A lone histidine, sharing a loop with two cysteines, marks the site considered here on a MerR family transcriptional regulator from Burkholderiales. The binder is a 63-residue minibinder that meets it with two helices. All structures and binding effects are model predictions, and experiments might show otherwise.

Target sequence: MRIGELARRTGVSERMLRYYENEGLLNPRRTDSGYREYGSDEVDAAQRIRTLSAAGLKISSIRLLLPCVLGEKPVFHPCVEARALLRGEVEKLDVRLRELSETREVVARLLNAVDTNETLAL

Starting binder: GKLTEAERRKAQGKFSFNHWKAAKRQFRQFLKENPNATKAEIHALAEKFFAEFRKEWKAKFEQ

Computed backbone of the complex, before any changes:
Amino acid sequence: MRIGELARRTGVSERMLRYYENEGLLNPRRTDSGYREYGSDEVDAAQRIRTLSAAGLKISSIRLLLPCVLGEKPVFHPCVEARALLRGEVEKLDVRLRELSETREVVARLLNAVDTNETLAL
Amino acid sequence: GKLTEAERRKAQGKFSFNHWKAAKRQFRQFLKENPNATKAEIHALAEKFFAEFRKEWKAKFEQ
């Protein structure tokens, strides 16, 4: 199939599909005329990449996790080797959550000072 | 002299895609031939494929 039909089938824009191809995550064959032809594996890959990307995973992580998404539907099969990768991603998220929580606390203290008409040392 | 960062990322993506494609084919065939496979057996097969992927990945891209 051509890229336009791939986009319609997967709900992924043509721009994003070209991006995935440039990152090696789609590998269409070339026809004798040099035109790209996308197969069922590219449909399947694009759908899995969309699912992982919607969960907030970066392309660098998706490259490493794609081999763990086997079967006819995108079911994650846990692998011991993926554990360290996923633990690292959780730890990065925990740092960001802590930083956001600290920011929220400052704003909450400022709000309370306004509500009580008091000065506040920051 | 070596691969650019863009070429390296593309090579990494192709490696992941090709390994996944091959593993998916073998996984599908296993399930067809073993309709009574237990959940533990299915997970062990998936773990084997990913361990092979990570071993080759480290050799090619992390050294």

Initially, binder helix 1 places Phe17 and Trp20 against target Ala45 and its neighbours, while binder Lys21 and Lys24 face the target's acidic Asp41/Asp44 patch. Helix 2 lays Phe50, Phe53 and Trp57 along the target from Arg63 to Cys68. Substitutions always refer to the binder, and each variant is made from the best design so far.

## Variant 1

With K10P/K21H/F50Q, predicted association with the target deteriorates. In the starting binder, Lys10 touches target Asn22 and Glu23, Lys21 forms a salt bridge with target Asp41, and Phe50 rests on target Cys68, Cys79, Glu81 and Ala82. The variant cannot be placed reliably. Helix disruption by proline, loss of charge and loss of aromatic packing could each contribute. The starting design stays.

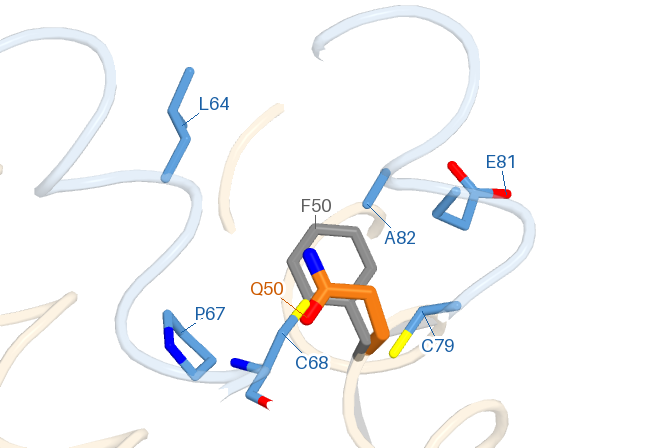
F50Q is overlaid on the earlier pose, with the old side chain gray, the new one orange and target residues, including Cys68 and Cys79, blue. Dashes in these pictures mark polar contacts in a single prediction; only those that persist from model to model count as bonds in the text.

## Variant 2

Comparing K21Q/F50I/F53Y with the best design so far gives the latter a large predicted advantage. The salt bridge to target Asp41 and the ring at binder position 50 are again removed, while Phe53, which lies on target Leu64 and Pro67, gains a hydroxyl that may suit those nonpolar partners poorly. No dependable pose emerges to separate these effects, and the variant is dropped.

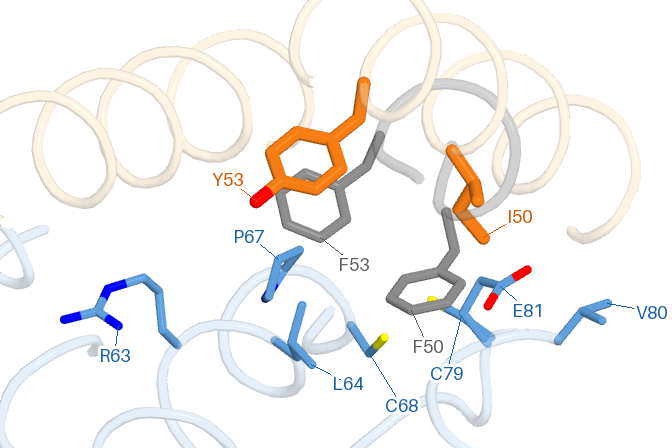
F50I and F53Y are shown with target Leu64, Pro67, Cys68 and Cys79.

## Variant 3

For binding to the target, F50Y is predicted to be beneficial. Binder Tyr50 keeps the packing against target Cys68, Cys79 and Glu81, gives up Ala82, reaches Leu64 and Pro67, and hydrogen bonds to the Leu64 backbone. The gain probably comes from adding a polar anchor while preserving the ring. F50Y is carried forward.

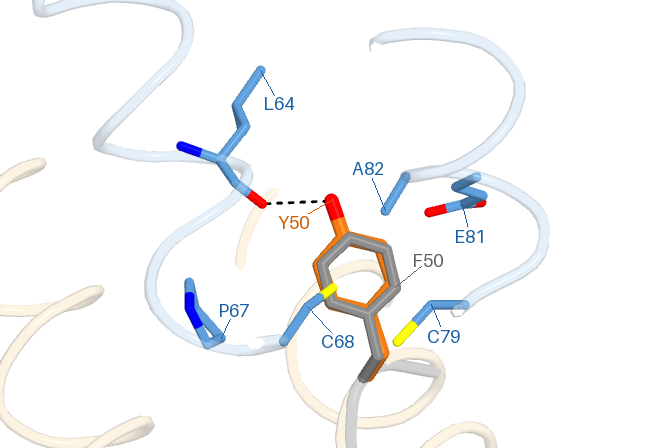
F50Y is shown among target Leu64, Pro67, Cys68, Cys79 and Glu81.

## Variant 4

The W20F/F27Y variant outperforms the best design so far in modelled binding. Binder Phe20 sits against target Asp44, Ala45, Leu66 and Val69, without tryptophan's wider reach or its hydrogen bond to the Val69 backbone. Binder residue 27 keeps target Leu70 and trades His77 for Gly71.

Elsewhere, binder His19, Lys24 and Ile42 gain contact with target Pro67, Val69 and Leu70, respectively, although binder Lys21 loses its salt bridge. A smaller ring may let the helices settle against the target loop, but neither substitution is isolated. Both are kept.

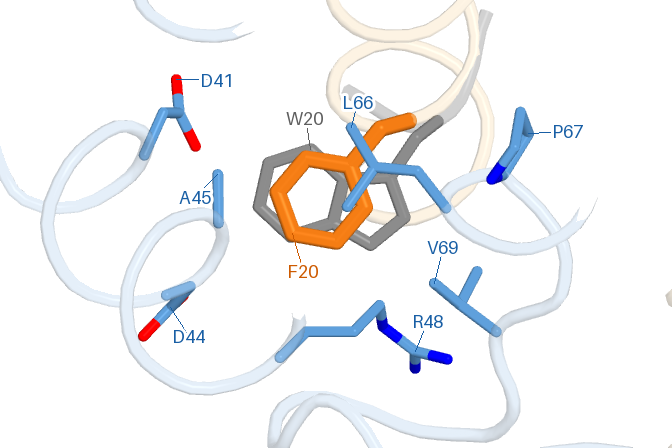
W20F is shown with target Asp44, Ala45, Leu66 and Val69.

## Variant 5

K10Y/A46S is expected to be strongly detrimental to binding relative to the best design so far. Beforehand, binder Lys10 lies against target Asn22 and Glu23, and binder Ala46 against target His77. The new arrangement is uncertain. Removing a positive charge near glutamate may be costly, as may serine's weaker helix preference. Neither is retained.

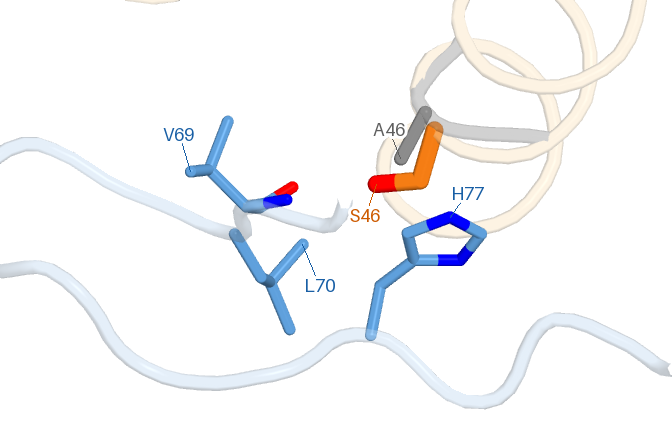
A46S is overlaid on the earlier pose beside target Val69, Leu70 and His77.

## Variant 6

With R9A/A23N/Y50F, the modelled association weakens. Binder position 9 loses its salt bridge to target Glu23, and position 50 its hydrogen bond to the target Leu64 backbone. New hydrogen bonds, from the Ala9 backbone to target Arg63 and from Asn23 to the target Pro67 backbone, apparently do not compensate. This fits the benefit of tyrosine in variant 3, though the other substitutions may matter too. The variant is discarded.

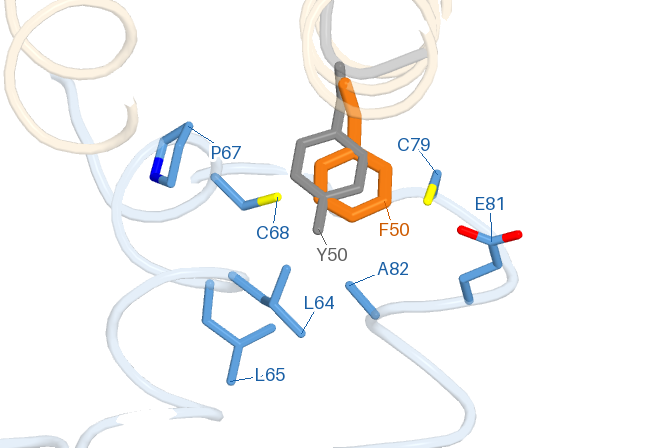
Y50F is shown with target Leu64, Cys68, Cys79 and Glu81.

## Variant 7

R28K against the best design so far is a tie in predicted binding. Binder Arg28, on helix 1, only grazes target Glu72, whereas lysine lies against it. The charge is conserved, which may explain the lack of effect. Arg28 stays.

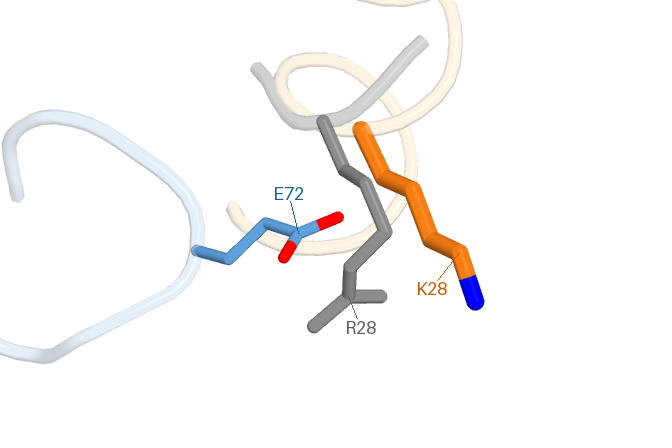
R28K is shown beside target Glu72.

## Variant 8

For target binding, A23N/Y27I/E47D is computed to be beneficial. Where binder Ala23 only brushed the loop, Asn23 hydrogen bonds to the target Pro67 backbone. Ile27 adds target Val69 to the Leu70 and Gly71 contacts. On helix 2, Glu47 scarcely reached the target, but the shorter Asp47 hydrogen bonds to target His77 and the Val80 backbone. Binder Lys24 also gains a salt bridge to target Glu72.

Short polar side chains plausibly suit the target's exposed backbone, although credit cannot be divided. All three substitutions are carried forward.

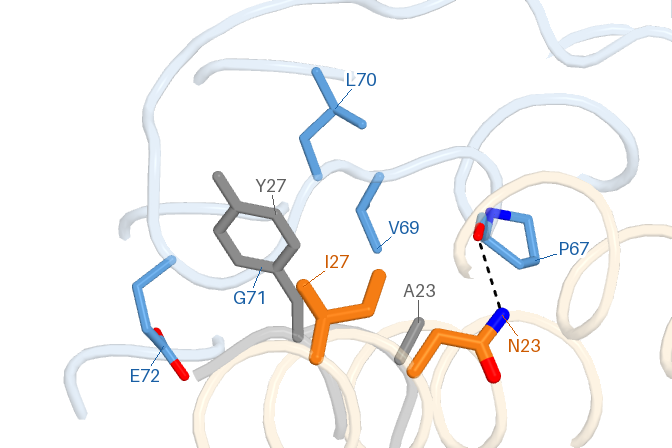
Y27I and A23N are shown with target Pro67, Val69, Leu70 and Gly71.

## Variant 9

The K10N/A46F variant falls far below the best design so far in predicted binding. It alters the binder's contacts with target Asn22, Glu23 and His77, and yields no trustworthy complex. Phenylalanine may crowd the histidine where alanine fitted, but, as in variant 5, the simultaneous loss of binder Lys10 confounds the result. Both are rejected.

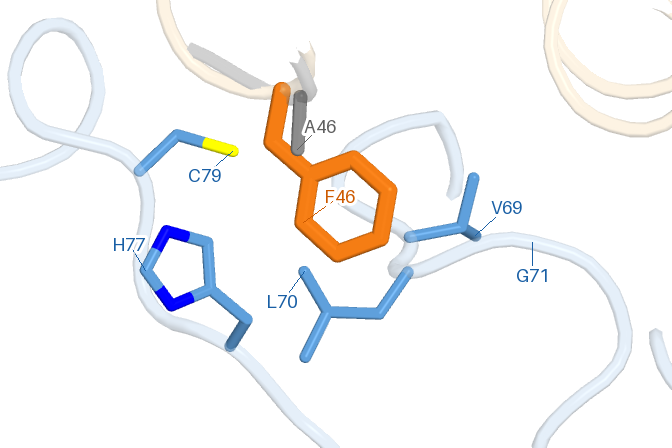
A46F is overlaid on the earlier pose near target Val69, Leu70, His77 and Cys79.

## Variant 10

K14Y is expected to be highly detrimental to binding relative to the best design so far. Binder Lys14, on helix 1, lies against target Gly24, and their backbones share a hydrogen bond. Tyrosine could in principle keep that bond, so the contacts do not explain why the pose becomes uncertain. A rigid ring may fit here less well than a flexible, positive side chain. Lys14 stays.

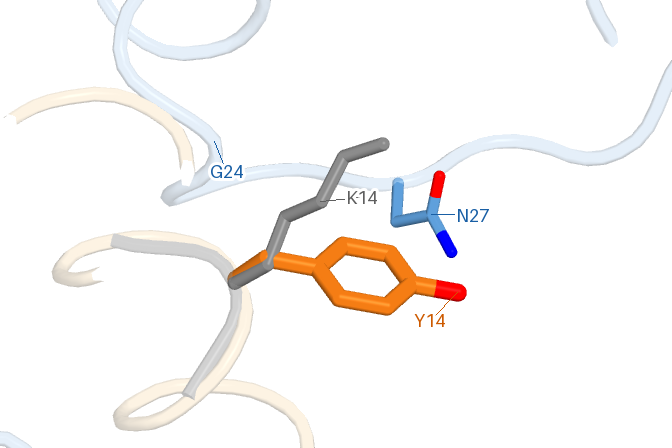
K14Y is overlaid on the earlier pose beside target Gly24 and Asn27.

## Variant 11

With K14L/F17W/F53Y, predicted association deteriorates sharply. Binder Lys14 is again lost from beside target Gly24. Phe17, nestled among target Leu25, Asn27, Asp41, Glu42 and Ala45, becomes bulkier, and Phe53 becomes more polar next to target Leu64 and Pro67. Without a reliable structure, any of these could be responsible. None is kept.

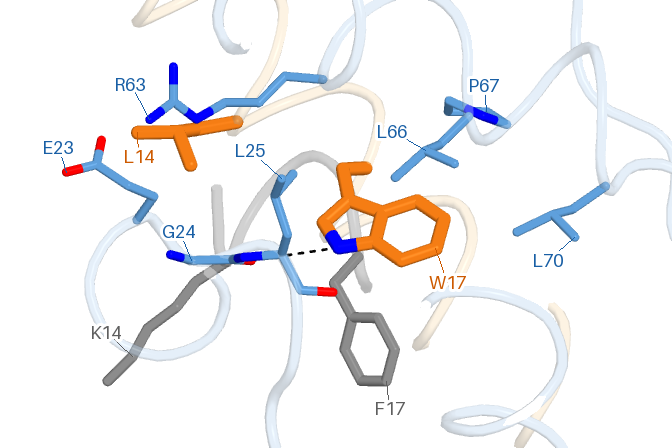
F17W and K14L are shown with target Glu23, Gly24, Leu25 and Leu66.

## Variant 12

R28K, now set against the updated best design so far, again gives a tie in computed binding. Arginine and lysine both contact target Glu72, suggesting that either long, basic side chain serves here. Binder Arg28 is retained.

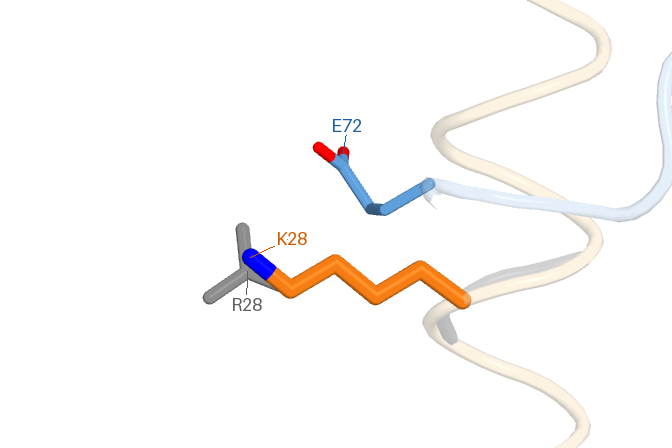
R28K is shown next to target Glu72.

## Variant 13

For binding to the target, K14R/D47E is predicted to be neutral. Binder Arg14 preserves the backbone hydrogen bond with target Gly24 and now leans on target Asn27. Glu47 has a backbone hydrogen bond to target His77 but loses aspartate's hold on target Val80. The salt bridge to target Glu72 passes from binder Lys24 to Arg28. Gains and losses may cancel, and the variant is not adopted.

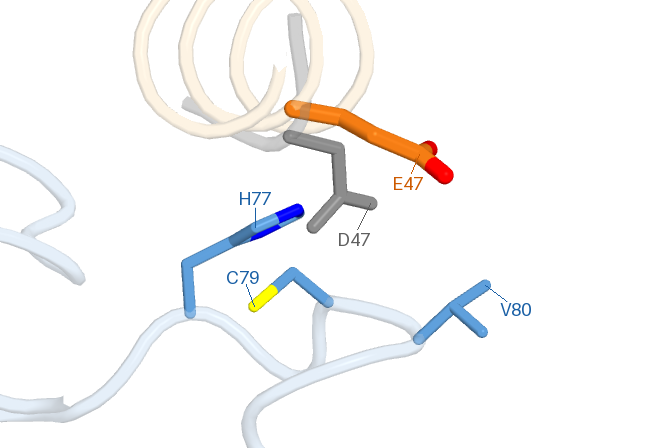
D47E is shown with target His77, Cys79 and Val80.

## Variant 14

The K14R/F17Y/K39E variant outperforms the best design so far in predicted binding. Binder Arg14 keeps the backbone pairing with target Gly24 and adds hydrogen bonds to that backbone and to target Asn27. Tyr17 preserves much of phenylalanine's packing, picks up target Leu26 and hydrogen bonds to target Glu42. Binder position 39, on helix 2, has no persistent target contact before or after.

Binder Arg28, Ile42 and His43 also gain interactions with target Glu72, Leu70 and His77, respectively. The added hydrogen bonds are a plausible cause, though no substitution is isolated. All three are carried forward.

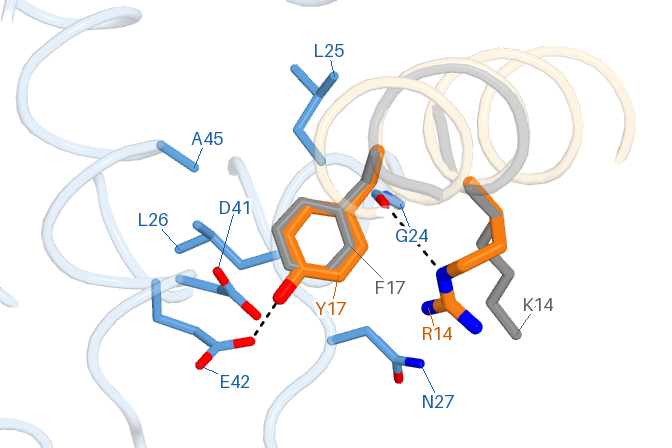
F17Y and K14R are shown with target Gly24, Leu25, Asn27 and Glu42.

## Variant 15

G13N/F20W/Y50S is expected to harm binding severely relative to the best design so far. Binder Gly13 passes close to target Glu23, Gly24 and Leu25, where a side chain may not fit. Serine removes the Tyr50 ring from the target cysteines and is probably too short to reach target Leu64. Tryptophan was accommodated beside target Ala45 earlier, making it a less obvious cause. No credible pose results, and the variant is dropped.

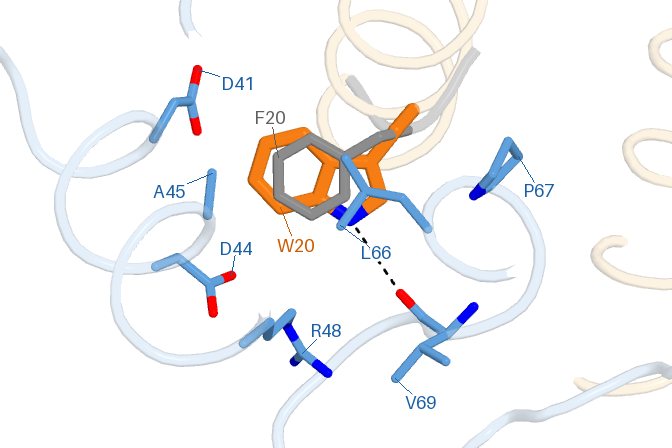
F20W is shown with target Asp44, Ala45, Arg48, Leu66 and Val69.

## Variant 16

With K21Q/A46P, computed association declines. Binder Gln21 stays against target Asp41 and adds a hydrogen bond to its backbone, while position 46 shifts from target His77 to Val69 and Leu70. Binder Lys24 loses target Gly71 and Glu72, and binder Ile27 loses target Leu70, although binder Arg54 and Lys58 gain salt bridges to target Glu81. Proline may distort helix 2, and the lost charge at position 21 may also count. Neither substitution is kept.

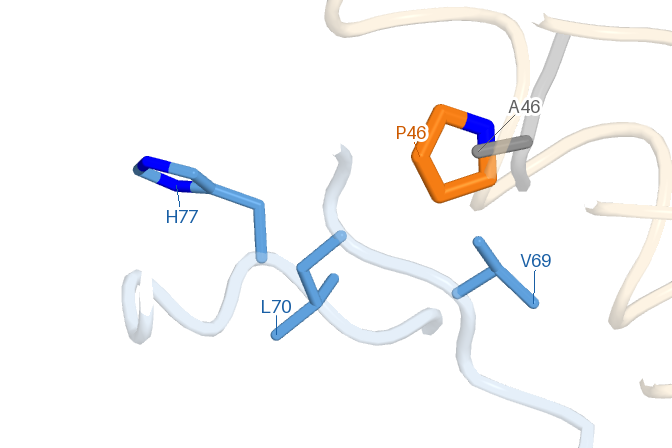
A46P is shown with target Val69, Leu70 and His77.

## Variant 17

Setting Y17E/K21L/K24I against the best design so far leaves the variant at a large predicted disadvantage. Binder Tyr17 had hydrogen bonded to target Glu42, Lys21 had touched target Asp41, and Lys24 had formed salt bridges with target Asp41, Asp44 and Glu72. The variant has no well-defined placement. Removing a ring and two positive charges while adding a negative one probably mismatches this acidic surface. It is discarded.

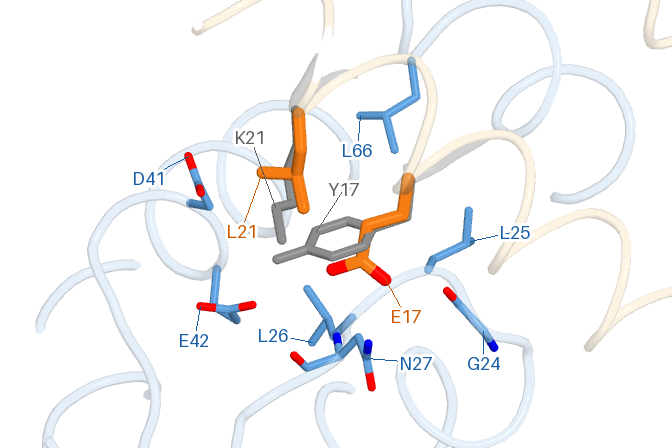
Y17E and K21L are overlaid on the earlier pose near target Leu25, Asn27, Asp41 and Glu42.

## Final design and target preferences

The overall best design is variant 14, which carries K14R/F17Y/W20F/A23N/F27I/K39E/E47D/F50Y relative to the start. It is predicted to bind far better, with a confidently modelled interface.

Final binder: GKLTEAERRKAQGRFSYNHFKANKRQIRQFLKENPNATEAEIHALADKFYAEFRKEWKAKFEQ

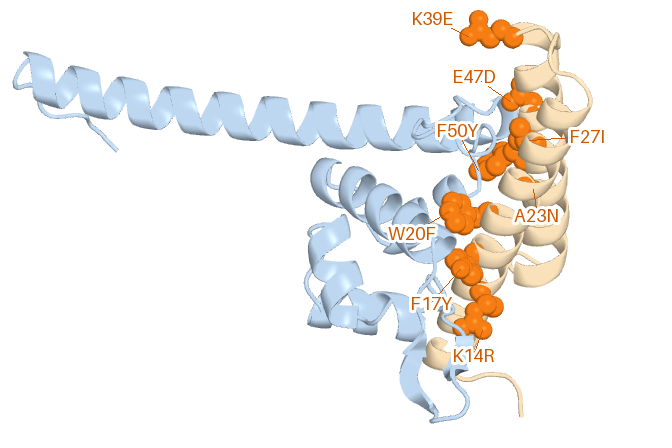
The final complex is shown with the target pale blue, the binder pale orange and side chains that differ from the start as orange spheres.

On binder helix 1, the predictions favor single aromatic rings flanked by positive charges. Tyr17 and Phe20 gather around target Ala45, binder Arg9 and Lys24 pair with target carboxylates, and position 14 suits arginine or lysine beside target Gly24. Binder Asn23 and Ile27 meet the target loop through a backbone hydrogen bond and nonpolar contact, while position 28 accepts either basic residue.

On helix 2, they favor Tyr50, the only improvement shown in isolation, which covers the target cysteines and bonds to the target Leu64 backbone. Small Ala46 and short, polar Asp47 face target His77, while aromatic Phe53 and Trp57 cover target Leu64.

The predictions clearly disfavor tyrosine at binder position 14. On the weaker evidence of combined substitutions, they also argue against replacing Lys10, Ala46 or Phe53, removing the ring at position 50, or stripping positive charge from the face that meets target Asp41 and Asp44.